Engineer: The target is 2-amino-4-hydroxy-6-hydroxymethyldihydropteridine pyrophosphokinase from Saprospiraceae.

Target sequence: MVYLSLGTNVGDKITNLKNAVLEISKLGTIEAISSKYESAAWDGSVQEVFYNQVVAISTSINPNQLLEDIKNIEKRLGRKETYRWGPRVIDIDILFYNGEIIDEPGLTIPHPLLHQRNFVLIPMMEIASEWMHPKLHKNIEELYELSTDSNDVYLLDEDS

Starting minibinder: MEEIMEAFYEFEEKESKRLLSVDFPDMSKDELEEILEEAREMIKIFRRLLRENRENGKSPEEYRRLLLIYPRFKDVEIRIEKELEKR

In silico complex, binder last:
């Protein structure tokens, strides 16, 4: 089971997430999709609003090839909605690749910051609350209870 | 009012944890469908509570409490749906 984190803070955020899920569905079988969540982050005096979602897939694509395929998705989706000054349209991160622990240049699995991010932990609670972190030896529920992330996360009720 | 809501949250927090510990493959189809209906009803109730808490500007602590409970019922729903699809 592979878990992917999706994030977007520009343009039509709902459409950006839907397009990303569509592209990810070409890489394997979608096993679960979390609700969409809103998170806010501050950069100085400017509030950035992100929409976040987590997707579970089963795939035969190895971790390095999966990373390349994800980067290609990000480029294709970014090219469609490029602002002259803007950041990337969509960010896709590998959270877990089965029970593997990988620490290579450009590829770290499990994602090194996932346990510090409520915008990852809350969607993961929806689809895999008992999923074991192979390095930290805690499941997602335990990681969320221990989290000190001060960023607020809100459920988006727009999938109906 | 707050004591009634706290008792409700405490009960549903415990119930959602209990349901995640149940061995669904050992249960009958009828038992699974009954639990699924209850989980879906709790999902609807908690979605409404989350929306109302955000819109009314109530307690951020209450919203965070709801986000401990709501996702567990979603996980229950997903596990039961997958088990029923196998059958």
């Amino acid at each position: 089971m592979v878990y992917l984190s999706l994030g977007t803070n520009v343009g039509d955020k709902i459409t950006n997430l839907k397009n990303a899920v569509l592209e990810i569905s070409k890489l394997g079988t979608i096993e679960a999709i979390s609700s969409k969540y809103e998170s806010a982050a501050w950069d100085g005096s400017v509030q950035e609003v992100f929409y976040n979602q987590v997707v579970a897939i089963s795939t035969s694509i190895n971790p390095n090839q999966l990373l390349e395929d994800i980067k290609n998705i990000e480029k294709r989706l970014g090219r469609k909605e490029t602002y002259r000054w803007g950041p990337r349209v969509i960010d896709i991160d590998i959270l877990f690749y089965n029970g593997e622990i990988i620490d290579e240049p450009g590829l770290t699995i499990p994602h090194p910051l996932l346990h510090q991010r409520n915008f990852v932990l809350i969607p993961m609670m929806e689809i895999a609350s008992e999923w074991m972190h192979p390095k930290l030896h805690k499941n997602i529920e335990e990681l969320y209870e221990l989290s000190t992330d001060s960023n607020d996360v809100y459920l988006l009720d727009e999938d109906s | 009012m707050e004591e009634i809501m706290e008792a409700f949250y405490e009960f549903e927090e415990k119930e959602s944890k209990r349901l995640l510990s149940v061995d669904f493959p050992d249960m009958s189809k009828d038992e699974l469908e009954e639990i699924l209906e209850e989980a879906r009803e709790m999902i609807k109730i908690f979605r409404r509570l989350l929306r109302e808490n955000r819109e009314n500007g109530k307690s951020p602590e209450e919203y965070r409490r709801l986000l401990l409970i709501y996702p567990r019922f979603k996980d229950v729903e997903i596990r039961i749906e997958k088990e029923l699809e196998k059958r």

Analyst: All structures and binding changes here are computed predictions, not experimental observations.

Engineer: Binder K17 forms a salt bridge with target E145, while binder Y63 rests against target Y154 and hydrogen-bonds to the L155 backbone. Should we expect K17R/Y63H to improve binding?

Analyst: No, expect a large decline, with no reliable bound structure. Arginine keeps the charge, so histidine's shorter reach is a plausible but unproven cause.

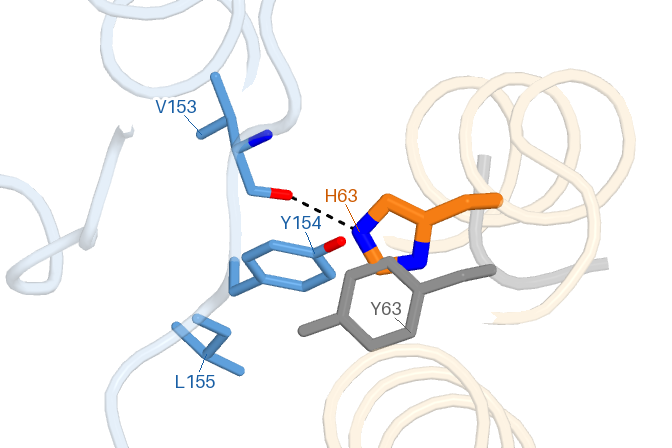
Y63H near target V153, Y154 and L155, with the old side chain gray, the new one orange and target residues blue. Throughout, dashed lines are the polar contacts of just the one model drawn; the description keeps to bonds found in a majority of the models.

Engineer: In the binder's third helix, L67 contacts target I122, and Y70 engages target S35 and L155. Would L67P/Y70F hurt its grip?

Analyst: Yes, predicted binding weakens sharply, and the placement becomes uncertain. Proline lacks a backbone NH and may disrupt this helix.

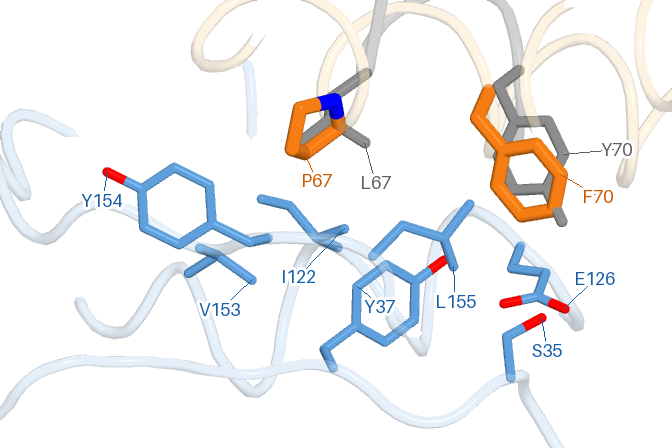
L67P/Y70F near target S35, I122 and L155.

Engineer: Binder R54 pairs with target E38 and, like binder Y63, lies against target Y154. How does R54Y/Y63I compare?

Analyst: It is predicted to bind far more weakly, without a dependable pose. Losing a positive charge and a hydrogen-bonding hydroxyl together may loosen this patch.

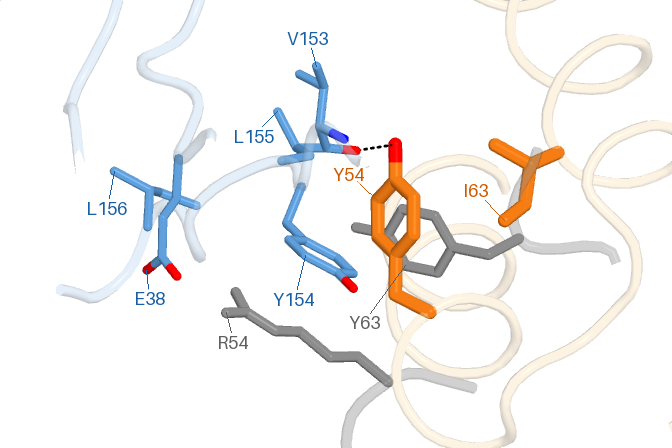
R54Y/Y63I near target E38, Y154 and L155.

Engineer: R54H/L67F replaces the binder's partners for target E38 and I122. True or false: it impairs recognition?

Analyst: True, severely, in the prediction, and no convincing complex emerges. Histidine is mostly uncharged, and phenylalanine may crowd the leucine's site.

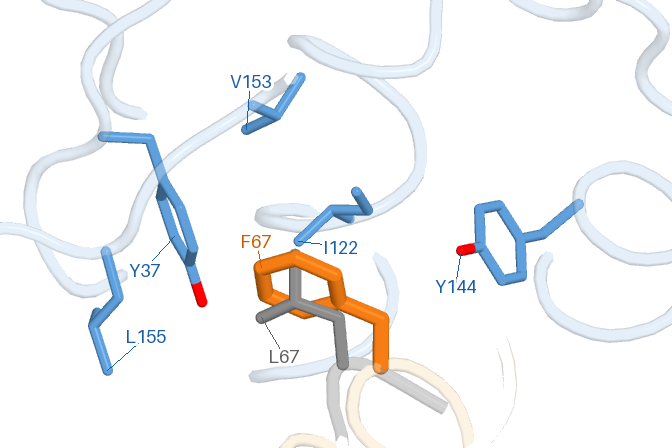
L67F near target Y37, I122 and Y144.

Engineer: Binder L20 grazes target S129 and E130, and binder K74 leans on target E126. Would L20Y/K74R be worse or better?

Analyst: Much worse, as modelled. Binder R74 gains a salt bridge to target E126, and Y20 only brushes E130. Binder K17 loses its bridge and D75 some of its hold on target E126 and S129, perhaps outweighing the gain.

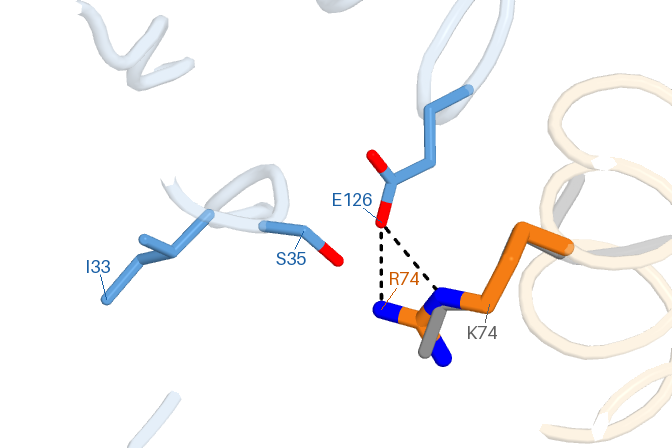
K74R near target I33, S35 and E126.

Engineer: Binder R47 skims target S35, L155 and D157, and binder K74 touches target E126. Should R47V/K74E help?

Analyst: No, expect a steep decline, with no clear docking. Two positive charges vanish near acidic target residues, and binder E74 could repel target E126.

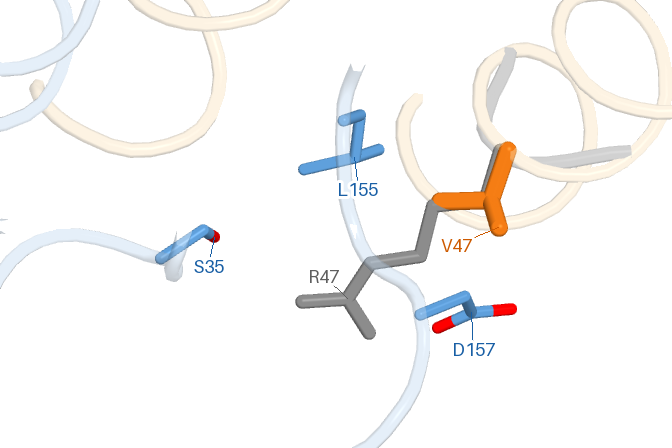
R47V, laid onto the earlier design's pose, near target S35, L155 and D157.

Engineer: Binder K17 and R64 bridge to target E145 and D152, respectively. Would K17L/R64E weaken the grip?

Analyst: Yes, greatly, according to the prediction, which leaves the pose unresolved. Neither replacement can form those bridges, and binder E64 would probably face a like charge.

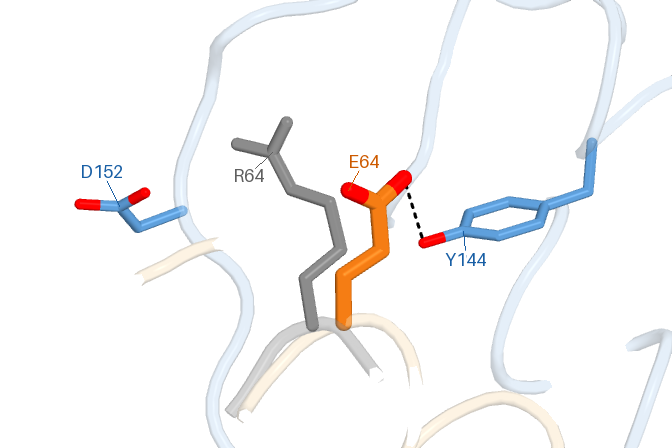
R64E near target Y144 and D152.

Engineer: Binder R54 holds target E38 and Y154, and binder Y70 holds target S35 and L155. Describe R54Y/Y70W.

Analyst: Its computed binding is far weaker. Binder Y54 keeps target Y154 but loses the salt bridge, while W70 leaves its old partners for target E126. New contacts elsewhere apparently cannot compensate. The starting sequence remains the working design.

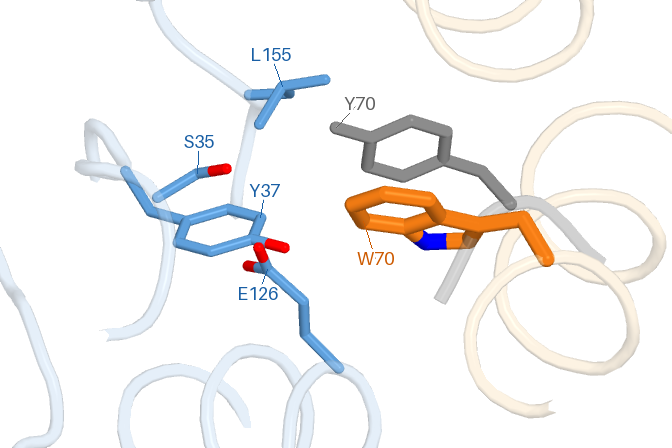
Y70W near target S35, E126 and L155.

Engineer: Binder Y70 hydrogen-bonds to target S35, and binder D75 meets the target at E126 and S129. Is it true that Y70F/D75H impairs recognition?

Analyst: No, predicted recognition improves, and this becomes the working design. Binder F70 gives up that hydrogen bond but stays against target L155. Binder H75 spreads across target E126 to S129, adding a bond to the I127 backbone. Broader coverage and less negative charge may help, though the mutations' contributions are inseparable.

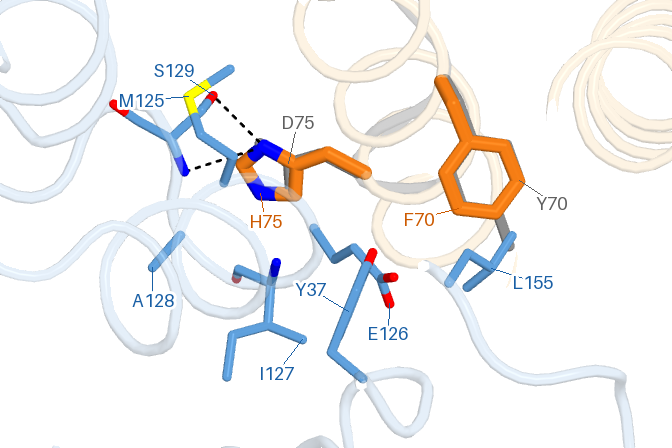
Y70F/D75H near target E126 to S129 and L155.

Engineer: Binder R51 now only grazes target D157, and binder P71 sits against target M125 and E126. Is R51L/P71V worse or better?

Analyst: Better, by prediction, so both carry forward. Binder L51 settles against target D157, V71 keeps proline's partners, and L68 gains target M125. Removing proline may steady the helix, offsetting the loss of both salt bridges to target E145.

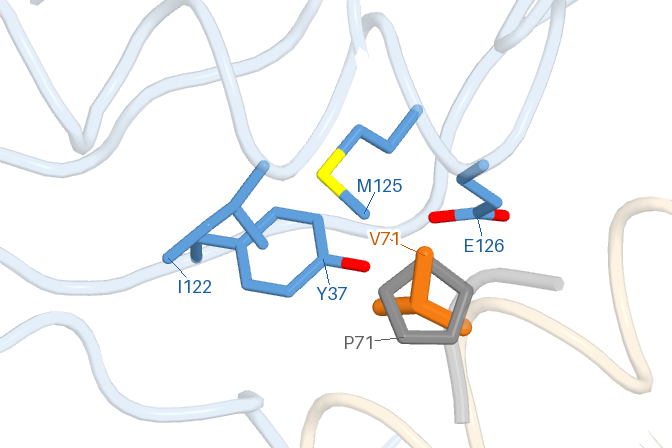
P71V near target I122, M125 and E126.

Engineer: Binder S16 has no lasting target contact, and binder I78 touches target I127. Should we expect S16A/I78L to improve things?

Analyst: Yes, improvement is expected, and both join the working design. Binder A16 stays off the interface, L78 keeps target I127, and K82 gains a salt bridge and hydrogen bond with target E31. Both replacements favor helices, which may help position that lysine.

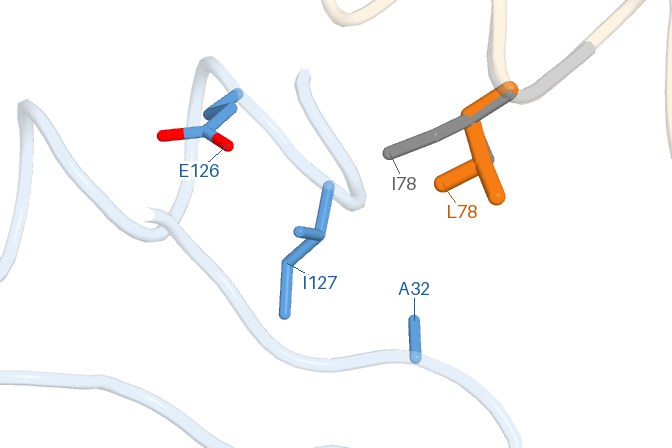
I78L near target A32, E126 and I127.

Engineer: Neither binder E13 nor L66 steadily touches the target. Would E13P/L66H hurt?

Analyst: Yes, modelled binding weakens. Neither replacement engages the target, so contacts offer no explanation. Proline in the first helix, or polarity at 66, might unsettle the binder's fold.

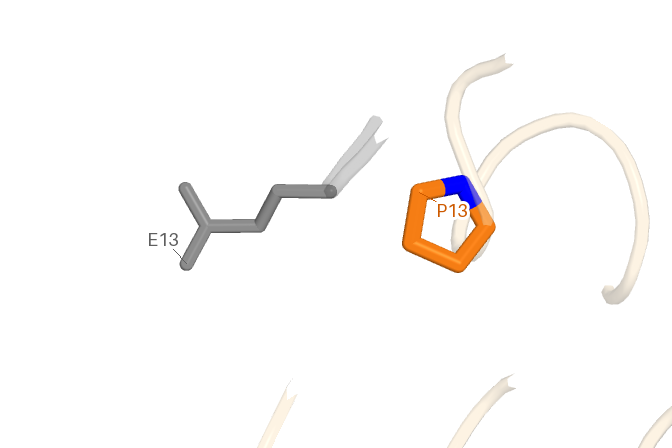
E13P, with the old binder laid onto the new pose and no target residue close enough to draw.

Engineer: Binder E13 is off the interface, and R47 now rests on target S160. How does E13P/R47E compare with the working design?

Analyst: It is predicted to bind more weakly. Binder E47 sits near target D157, suggesting repulsion, and H75 loses contacts with target I127 and S129 while gaining some packing on S129. The proline may also contribute.

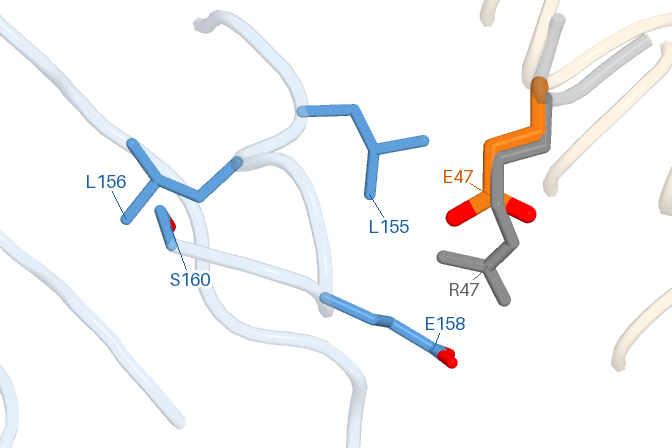
R47E near target L155, E158 and S160.

Engineer: Binder L67 contacts target I122, and binder R72 pairs with target E141. True or false: L67V/R72L impairs recognition?

Analyst: True, with a large predicted loss. Binder V67 still reaches target I122, but L72 only skims S129 and E141. Binder K17 picks up bridges to target E141 and E145, apparently too little to offset the lost arginine or smaller hydrophobe.

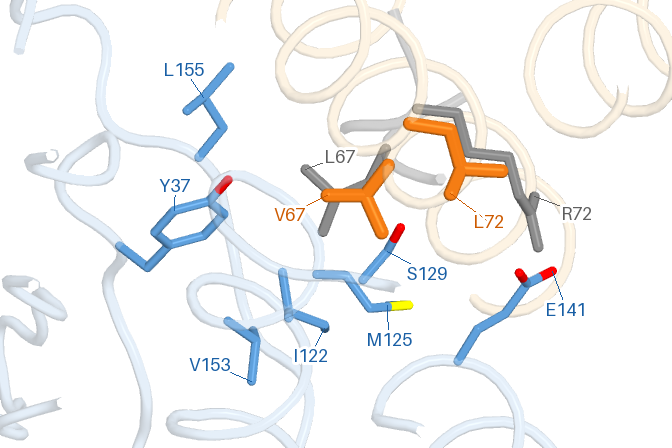
L67V/R72L near target I122, S129 and E141.

Engineer: Binder L51 lies against target D157, and binder H75 covers and hydrogen-bonds to target E126 through E130. Is L51K/H75F worse or better?

Analyst: Neither, in the prediction, so the working design stays. Binder K51 hardly reaches target D157, while F75 covers the same stretch without side-chain hydrogen bonds. Ring packing may be enough there.

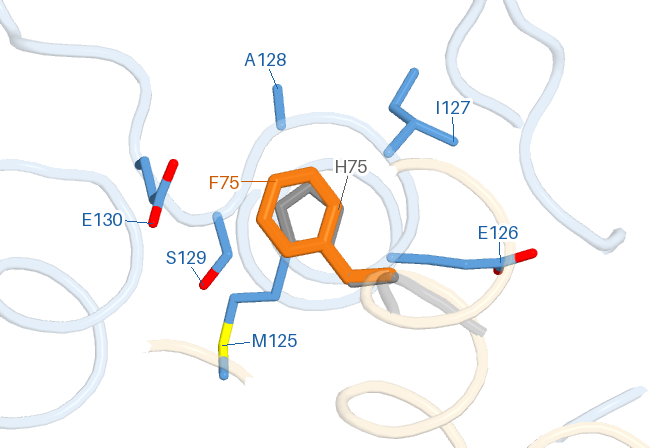
H75F near target M125 to E130.

Engineer: Binder R54 engages target E38 and Y154, and binder L68 nestles against target M125 and Y144. Should R54E/L68K help?

Analyst: No, expect a decline. Binder K68 gains a bridge to target E145 but gives up its hydrophobic contacts, and E54 loses target E38 and nearly leaves Y154. One new ion pair seems a poor exchange.

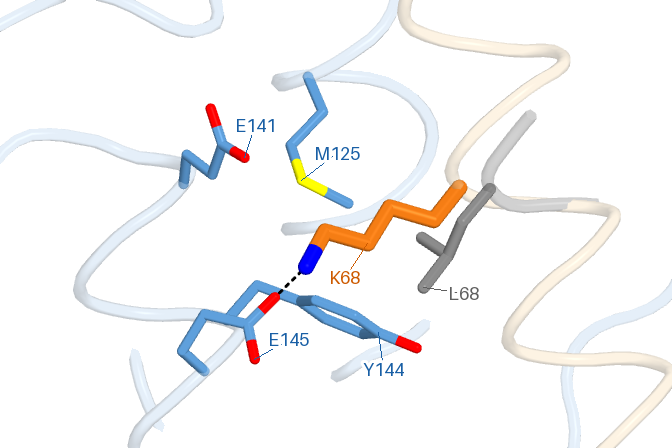
L68K near target M125, Y144 and E145.

Engineer: Binder R47 and L51 touch target S160 and D157, respectively. Would R47K/L51K hurt the grip?

Analyst: Yes, predicted binding falls sharply, and the binder docks differently. Its K47 brushes target E145, and K51 has no stable partner. L51K was tolerated alongside H75F, which casts suspicion on R47K without isolating it.

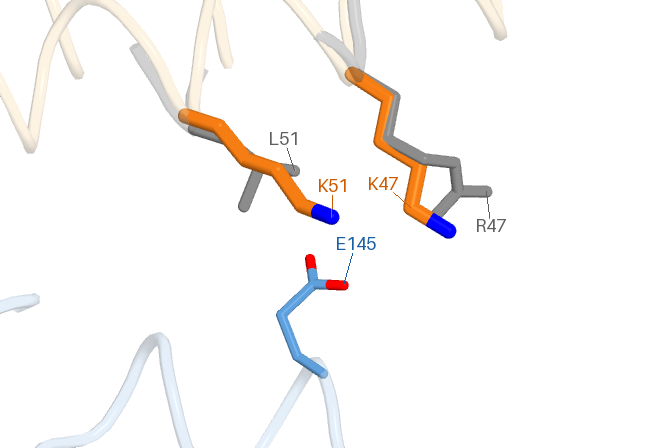
R47K/L51K near target E145, with the old binder laid onto the new pose.

Engineer: Binder M27, in a loop, makes no steady target contact, and binder H75 spans target E126 to E130. Describe M27L/H75F.

Analyst: It is expected to bind about as the working design does and is not adopted. Binder L27 stays clear, F75 covers that stretch, and K74 gains a bridge to target E126. Again, a ring seems to matter more than histidine's hydrogen bonds.

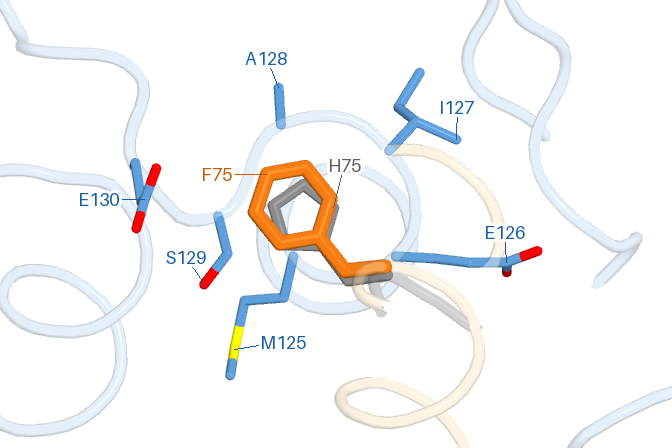
H75F beside target E126, I127, A128, S129 and E130.

Engineer: Which design is best overall?

Analyst: The one carrying S16A/R51L/Y70F/P71V/D75H/I78L, predicted to bind far better than the start, with a confidently modelled interface.

Its sequence: MEEIMEAFYEFEEKEAKRLLSVDFPDMSKDELEEILEEAREMIKIFRRLLLENRENGKSPEEYRRLLLIFVRFKHVELRIEKELEKR

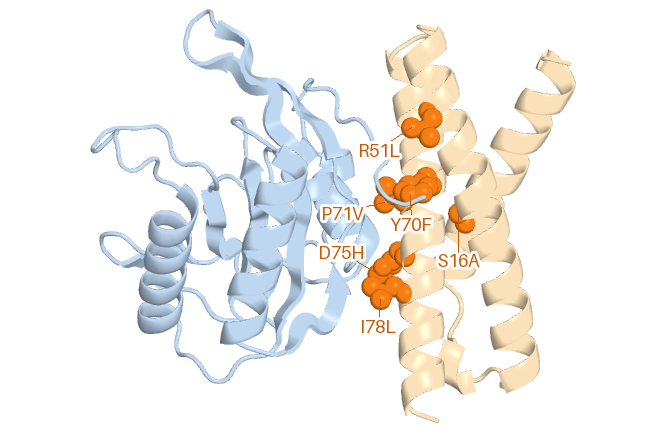
The final complex, with the target pale blue, the binder pale orange and side chains that differ from the start as orange spheres.

Engineer: What does this target want from a binder?

Analyst: The predictions favor a largely hydrophobic face on the binder's third helix: L67 against target I122, L68 against M125 and Y144, F70 against L155, V71 against M125 and E126, and L78 against I127. Binder Y63 and L50 add cover at target Y154 and L155, and position 75 suits a ring, either histidine or phenylalanine.

Around that face, they favor positive side chains meeting target acids: binder R54 with target E38, R64 with D152, R72 with E141, and K82 with E31. They also favor keeping binder R47 and K74.

They discourage helical prolines, acids at binder positions 47, 54, 64 and 74, tryptophan at 70, and trading hydrophobic contacts for an extra salt bridge. Because every variant pairs two mutations, these preferences for individual positions remain inferences.